Interviewer: What is the target?

Designer: It is the UPF0146 protein AKJ37_00100, from candidate division MSBL1; the sequence may be only one domain of it. The binder is an antibody Fv, a heavy and a light variable domain, numbered sequentially along each chain.

Interviewer: Here are the starting sequences.
Target: MAQWISENYSTADKIIEIGIGNTPQVISKLKEELENCELIATDIRKVDTPEGVKSVKDDITKPELSFYENADLIFSIRPPPDLHPQLNKIARRVKGDLLIKPADSEESPSWGELVNYRGAAFYILKLS
Starting design, heavy then light: VH: EVQLQQSGTVLARPGTSVKMSCKASGYTFTKFKMHWVKQRPGQGLEWIGSIQPLDGKTNYKQKFKGKAKLTAVTSASTAYMEVNSLTNEDSAVYYCTRREGHIGLGYWGQGTLVTVSA VL: DIQMTQTTSSLSASLGDRVTIGCRASQDIAISLNWYQQKPDGAVRLLIYYADELASGVPSRFSGSGSGTHFSLTISNLEQEDIGTYFCHQSNSKVRTFGSGTKLEIK

A model of the two together, with the target as the first chain:
């Protein structure tokens, strides 16, 4: 997933991960490959992030939309499916692309285009 | 190392146009937007606009739409700004600037002085 | 466009003093607020990004705070090299805007 983002968003100004939790692997790789890009990680709790990634506490059910302004891509890894509508709403409000990596095929969003990349499957919604 | 080298001082007549350049080196030119900033004598910094060299997409502050034109030539790693219909209000130093990694505008050109006089 | 207001146009202070420069945004910009220093010779330097993060090589006597619409830059233990003009800058919108600047002079 990170390599796909790096290839398809090489000129992005701002990329946001929602719900980073304890899994910084994707955004850490983006930091190394997209040195031109503002990288923000959000979670309902304040979490530590790699240097060069801004950590922000935000509850997407009551989001501070100004954090998401100007985002070229918003992505979330294994989000609870009941949060899919909120992720869609945020992305549509700021007109940023949305990428979802579901936990499995049964938790796939009802929208977006399926991408198969090097054995991984995820969904992209182009809104920008 | 990242360097932004701007073209030299311009003395211009009112009603004419000026085109200035910003030559970039030390990085992949198409990976970053180029921003332009105006500063009149004794005044503050004023953002003009930005250009993405890869696709030529621009954003302008409303007051500079139609007044400034941003372009880029990727084969020469050079961004350009043309300011038309010059008046005394266009007399300023103009900077090109680029984002430093994941943060703010950390790389600045040395500035181009434009003086408009009859 | 988002307007950035710096109500203090100039400050005069002594070496070793602590000064605070304010900045207000016309709308909520979250933490997308940067501070720049312009030296008397015209050179511009990024000091603070994300309202409170120090840029590379910036002395720790500089600090930033705020979110939403109210922001400040604090300079502790003023040094002679701190002479210059300080600008806030919002990057929340694709259309960036600077504040009008606060000139700092040292007696």
């Amino acid at each position: 997933m990170a390599q796909w983002i790096s290839e398809n968003y090489s000129t992005a100004d701002k990329i946001i991960e929602i719900g980073i939790g304890n899994t910084p692997q994707v955004i850490s790789k983006l930091k190394e490959e997209l040195e031109n890009c503002e990288l923000i990680a959000t979670d309902i709790r304040k979490v530590d992030t790699p240097e060069g990634v801004k950590s922000v506490k935000d509850d997407i059910t009551k989001p501070e939309l100004s954090f998401y302004e100007n985002a070229d891509l918003i992505f979330s890894i294994r989000p609870p499916p009941d949060l899919h509508p909120q992720l869609n709403k945020i992305a549509r409000r700021v007109k940023g692309d949305l990428l979802i990596k579901p936990a499995d095929s049964e938790e796939s969003p009802s929208w977006g285009e399926l991408v198969n990349y090097r054995g991984a499957a995820f969904y992209i919604l182009k809104l920008s | 190392e990242v360097q932004l080298q701007q073209s030299g001082t311009v003395l211009a007549r009112p009603g004419t146009s000026v085109k200035m350049s910003c030559k970039a080196s030390g990085y992949t030119f198409t990976k970053f937007k180029m921003h332009w900033v105006k500063q009149r004598p004794g005044q503050g910094l004023e953002w003009i606009g930005s250009i993405q060299p890869l696709d030529g997409k621009t954003n302008y502050k409303q007051k500079f739409k139609g007044k400034a034109k941003l372009t880029a030539v990727t084969s020469a790693s050079t961004a350009y700004m043309e300011v038309n219909s010059l008046t005394n209000e266009d007399s300023a130093v103009y900077y090109c600037t680029r984002r430093e990694g994941h943060i703010g505008l950390g790389y600045w050109g040395q500035g181009t002085l434009v003086t408009v006089s009859a | 466009d988002i307007q950035m207001t710096q109500t203090t146009s100039s400050l005069s202070a002594s070496l070793g003093d602590r000064v605070t420069i304010g900045c207000r945004a016309s709308q909520d910009i979250a933490i997308s607020l940067n501070w720049y220093q312009q030296k008397p010779d015209g050179a511009v330097r990024l000091l603070i990004y994300y309202a409170d993060e120090l840029a590379s090589g910036v002395p720790s006597r500089f600090s930033g705070s705020g979110s939403g619409t109210h922001f400040s830059l604090t300079i502790s233990n003023l040094e002679q090299e701190d002479i210059g003009t300080y600008f806030c800058h919002q990057s929340n919108s694709k259309v960036r805007t600077f504040g009008s600047g606060t000139k700092l002079e040292i007696k």
Where does the antibody sit?

Designer: On a largely acidic surface. Target loops supply T11, D13, E35, N36, E64, E69, N70 and D72; strands supply E38, L39 and K54, and a helix supplies S66 and F67. The heavy chain covers the T11–D13 and E35–N36 side, the light chain the K54 and S66–F67 side. Nothing here is measured in a laboratory: structures and binding effects alike are computational predictions.

Interviewer: The first trial combines heavy L54M with light I29V, A30Q and S32R. What do the old residues do?

Designer: In CDR-H2, heavy L54 packs against target T11. In CDR-L1, light A30 rests on S66 and F67, I29 grazes S66, and S32 has no steady contact. Together, the mutations are predicted to impair binding severely, so the baseline stays. The model gives no reliable position for the variant. One plausible factor is A30Q, which puts a longer, polar side chain where a small one fits.

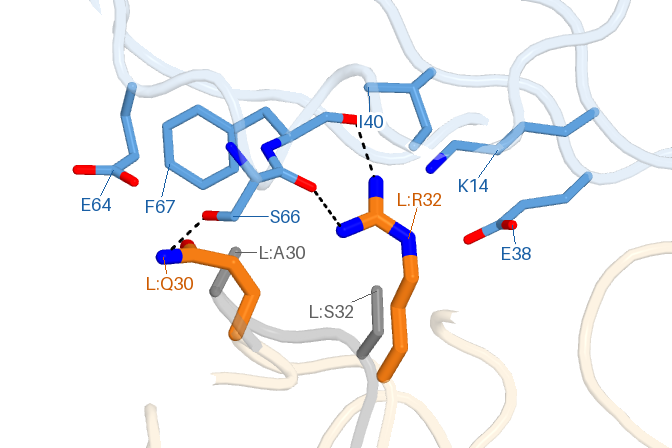
Light A30Q and S32R near target E64, S66 and F67, with old side chains gray, new ones orange and target residues blue. Only one of the repeated predictions is pictured each time, with dashes for its possible hydrogen bonds; the text goes by what most predictions agree on, which may be fewer bonds.

Interviewer: Next, heavy H102S with light Y50K and R96T?

Designer: Heavy H102, in CDR-H3, hydrogen-bonds to the backbone of K31 and C37 and packs on K31, E35 and L39. Light Y50, in CDR-L2, hydrogen-bonds to E38 and packs on E38 and K54; R96 just reaches N70. Predicted affinity is far lower, and the baseline is unchanged. No trustworthy contacts emerge, but Y50K probably hurts by trading an aromatic ring for a positive charge beside target K54.

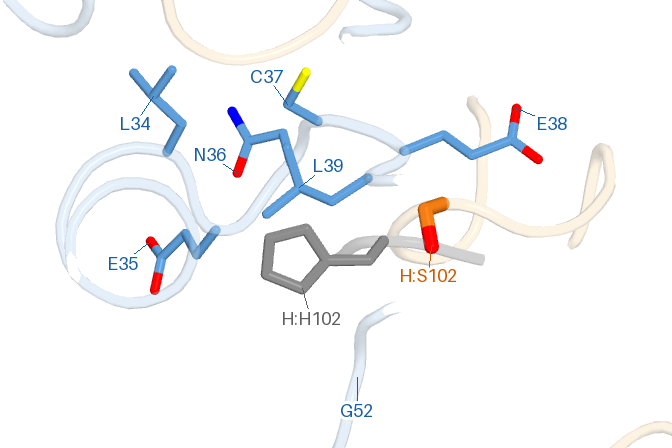
Heavy H102S near target E35, C37 and L39.

Interviewer: Then heavy D55N with light E53D, N92H and K94R?

Designer: Heavy D55 has no steady contact. Light E53 forms a salt bridge with K54, N92 lightly touches S66, E69 and N70, and K94 packs on N70. This combination is predicted to improve binding clearly, and all four mutations enter the baseline. D53 keeps the salt bridge, R94 gains one with D13 and D72, and H92 packs on S66 and E69 and hydrogen-bonds to E69 and, through its own backbone, to N70. Heavy N55 only grazes T11. The new CDR-L3 contacts with acidic residues likely contribute, though no single mutation is isolated.

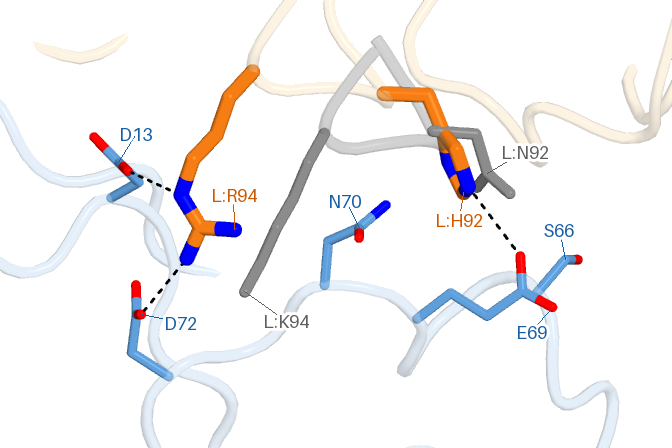
Light K94R and N92H near target D13, S66, E69, N70 and D72.

Interviewer: From that baseline, heavy F32R, Q52N and G101Y join light I31A. What is being replaced?

Designer: Heavy F32, in CDR-H1, packs on E35 and N36; Q52 packs on T11, and G101 lies at the edge of E35. Light I31 packs on K54 and F67. The result is a large predicted loss, and the mutations are dropped. The variant's pose is too uncertain to read. Losing the aromatic surface of F32 and much of I31's greasy bulk may both matter.

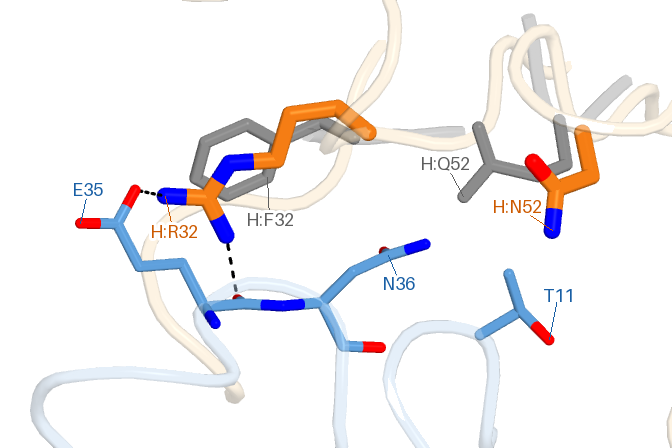
Heavy F32R and Q52N near target T11, E35 and N36.

Interviewer: What about light I31L, Y50L and S93G?

Designer: I31 spans K54 and F67, Y50 engages E38 and K54, and S93 skims N70. The trio is predicted to be highly damaging; the baseline holds. Here the contacts are readable: L31 keeps F67 but loses K54, while L50 packs on K54 and makes a backbone hydrogen bond to it, but no longer engages E38. G93 still skims N70. Heavy K31 also loses a salt bridge with E35. Leucine cannot replace tyrosine's polar contact with E38, a likely part of the cost.

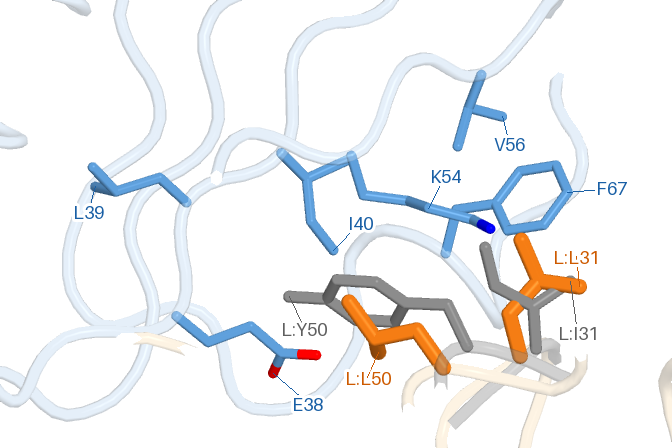
Light Y50L and I31L near target E38, K54 and F67.

Interviewer: Now light A30V, Y50F, D52A and R94L?

Designer: A30 packs on S66 and F67, Y50 holds E38 and K54, D52 pairs with K54, and R94 pairs with D13 and D72. Predicted affinity falls steeply, so none is kept. With no dependable pose, the reason is inferred: two charged partners disappear, and phenylalanine lacks the hydroxyl that lets tyrosine hydrogen-bond to E38.

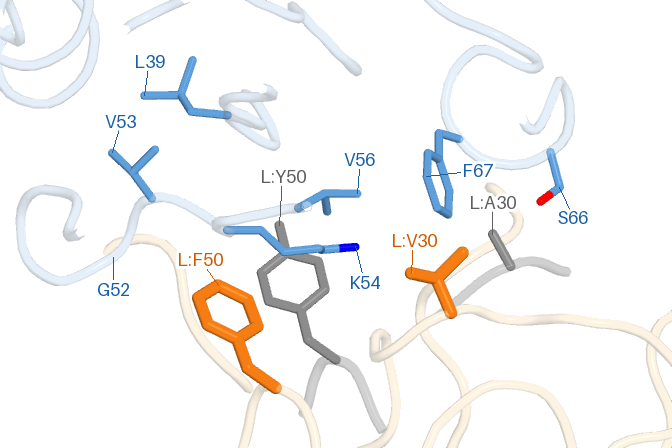
Light Y50F and A30V near target K54, S66 and F67.

Interviewer: And heavy L54F and R99S with light D53N?

Designer: Heavy L54 packs on T11. Heavy R99, in CDR-H3, now hydrogen-bonds to the backbone of N36 and packs on E38. Light D53 pairs with K54. The set is predicted to impair binding badly, and the baseline survives intact. The new contacts cannot be resolved. D53N removes the negative charge facing K54, which may contribute.

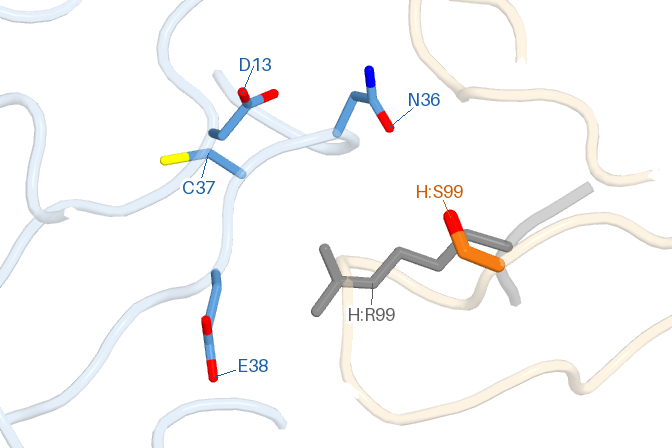
Heavy R99S near target D13, N36 and E38.

Interviewer: Heavy R99K, with light D53L, S93F and R94H?

Designer: R99 meets N36 and E38, D53 pairs with K54, S93 brushes N70, and R94 bridges to D13 and D72. Again there is a large predicted drop, and nothing carries forward. The modelled arrangement is unreliable. R99K preserves positive charge, but D53L abandons the charge opposite K54, a more obvious liability.

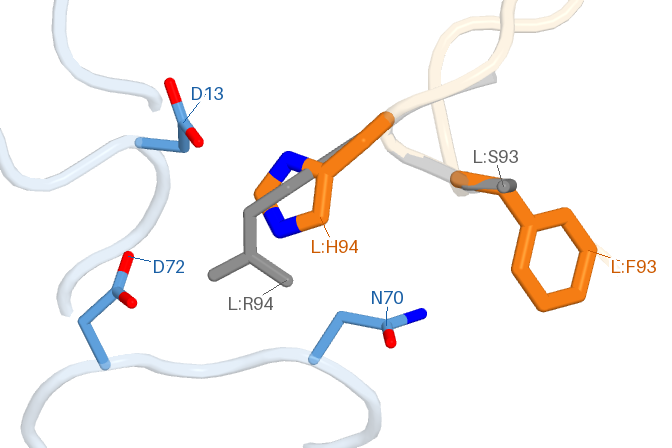
Light R94H and S93F near target D13, N70 and D72.

Interviewer: Heavy R99Y, then, with light D28Q, D53Q and R94L?

Designer: R99 has the same N36 and E38 contacts. Light D28 hydrogen-bonds to and packs on S66, despite sitting near like-charged E64. D53 and R94 hold their salt bridges. Binding is predicted to suffer greatly, leaving the baseline as before. D28Q eases the repulsion with E64, but the neutral replacements at 53 and 94 give up two charge pairings, which may outweigh that. No confident new contacts settle the matter.

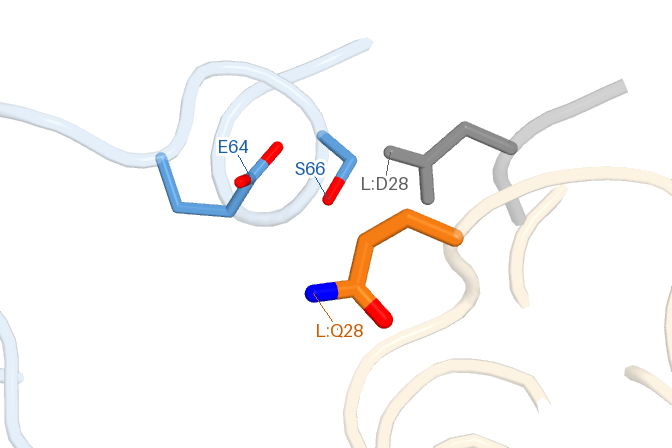
Light D28Q near target E64 and S66.

Interviewer: Heavy L54I with light A30N, D52N and D53E?

Designer: L54 touches T11, A30 covers S66 and F67, and both aspartates pair with K54. The predicted loss is large, and all four are set aside. The new placement is uncertain. D53E retains negative charge, and the starting design carries E53, so that mutation alone is an unlikely explanation. A30N adds polar bulk at a tight spot, a possible factor.

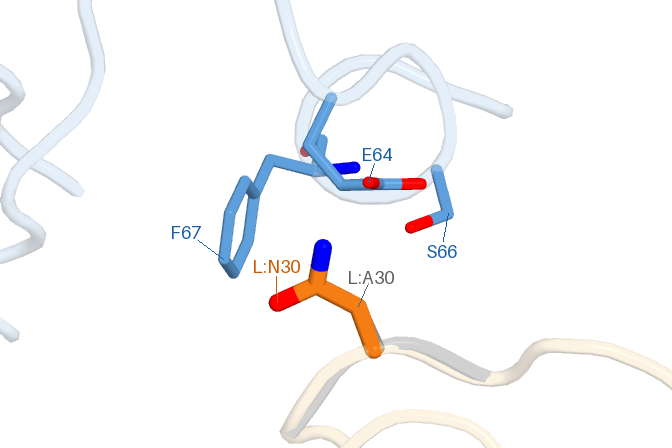
Light A30N, laid onto the earlier design's pose, near target E64, S66 and F67.

Interviewer: Heavy F32L, with light I31L, Y50F and R94A?

Designer: F32 packs on E35 and N36, I31 on K54 and F67; Y50 engages E38 and K54, and R94 pairs with D13 and D72. The combination is predicted to be strongly damaging, so the baseline remains. Its contacts cannot be assigned. R94A removes the positive charge facing two target acids, a probable but unisolated contributor.

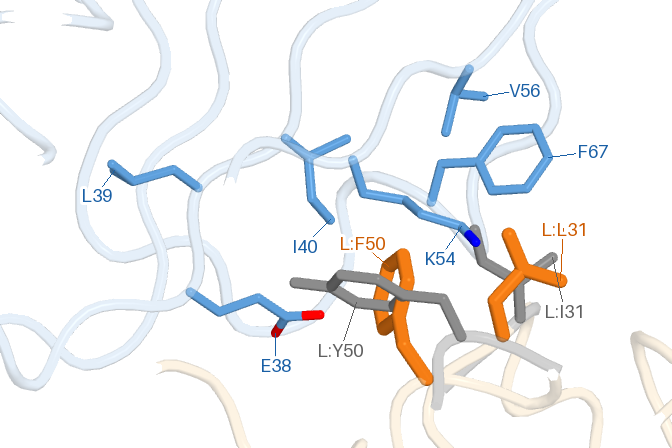
Light Y50F and I31L near target E38, K54 and F67.

Interviewer: Next come heavy E100H and H102G with light D52N and S93T.

Designer: E100 has no steady contact. H102 hydrogen-bonds to the backbone of K31 and C37 and packs on K31, E35, L39 and G52. D52 pairs with K54, and S93 slightly touches N70. Predicted affinity is clearly higher, and all four join the baseline. G102 and H100 make no steady contact, N52 only grazes K54, and T93 behaves like S93. Heavy K31 now packs on E35 and I103 on E38, while Q52 loses T11. The contacts don't fully explain the gain; those K31 and I103 contacts may help offset the losses.

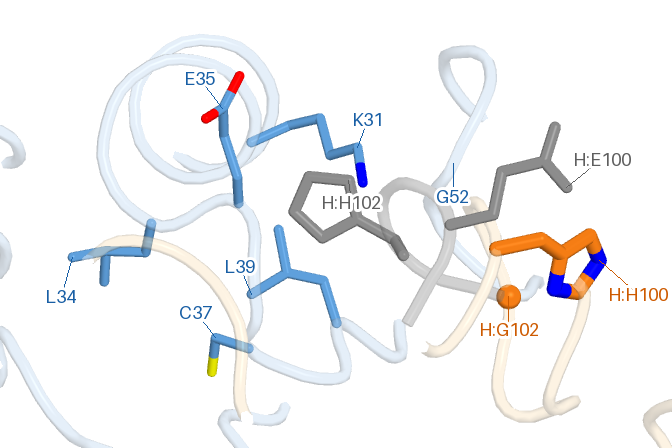
Heavy H102G and E100H near target K31, E35, C37 and L39.

Interviewer: From there, heavy L54R and G101R with light D28Y and Y50K?

Designer: L54 packs on T11, G101 grazes K31, D28 engages S66 near E64, and Y50 engages E38 and K54. Binding is predicted to be heavily impaired, and the baseline stands. No firm pose is available, but Y50K again places like charge near K54, a plausible penalty.

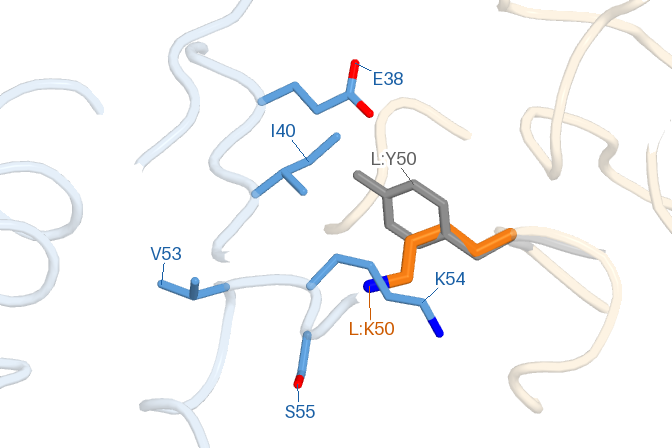
Light Y50K, laid onto the earlier design's pose, near target E38 and K54.

Interviewer: And light A55L, V95I and R96Y?

Designer: None of the three old residues steadily touches the target. Even so, the mutations are predicted to be plainly advantageous and enter the baseline. The new residues make no steady contact either. Elsewhere, heavy Q52 regains T11, while K33 loses a backbone hydrogen bond to N36 and R99 loses its contacts there. The contacts leave the improvement unexplained.

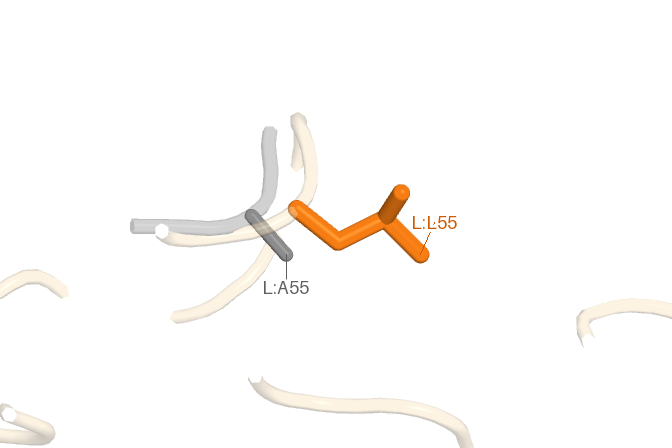
Light A55L, with no target residue close enough to be drawn.

Interviewer: Which design ends up best?

Designer: The one from this last trial, with a large predicted gain over the start.
Best design, heavy then light: VH: EVQLQQSGTVLARPGTSVKMSCKASGYTFTKFKMHWVKQRPGQGLEWIGSIQPLNGKTNYKQKFKGKAKLTAVTSASTAYMEVNSLTNEDSAVYYCTRRHGGIGLGYWGQGTLVTVSA VL: DIQMTQTTSSLSASLGDRVTIGCRASQDIAISLNWYQQKPDGAVRLLIYYANDLLSGVPSRFSGSGSGTHFSLTISNLEQEDIGTYFCHQSHTRIYTFGSGTKLEIK

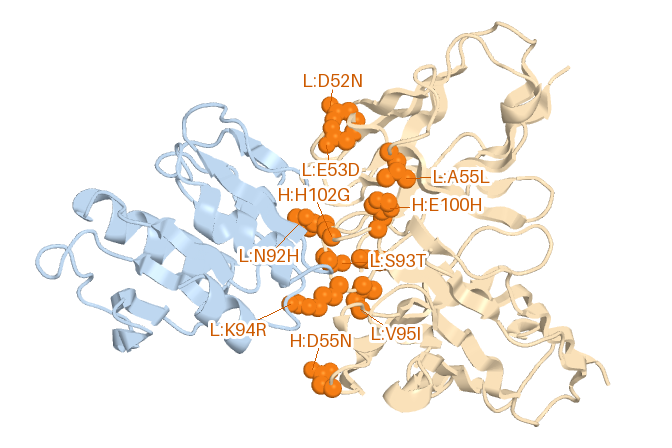
The whole final complex, target pale blue and binder pale orange, with side chains that differ from the start as orange spheres.

Interviewer: What does this target want from a binder?

Designer: The predictions favor charge matched to the site. Light R94 suits D13 and D72, and light D53 suits K54; every set that neutralizes either fares far worse, though always alongside other mutations. Light D52 is more forgiving, since D52N appears in both a losing and a winning set. Heavy K31 and K33 offer positive charge to E35 and D13, but neither is itself mutated.

Light Y50 is best kept as tyrosine: its ring and hydroxyl serve K54 and E38, and sets with lysine, leucine or phenylalanine all lose heavily. Keep light A30 small and I31 intact beside F67, retain light D28 at S66, and keep heavy F32 aromatic against E35 and N36. Light H92 adds polar contacts with E69 and N70.

Heavy H102 can become glycine in a winning set, so its many contacts aren't essential. Heavy R99 is uncertain: its replacements appear only in losing sets, yet the best design lacks its earlier contacts. Avoid bulk at light A30, positive charge at light 50, and loss of charge at light 53 or 94. Because the mutations are tested in groups, these remain preferences, not proven single-residue effects.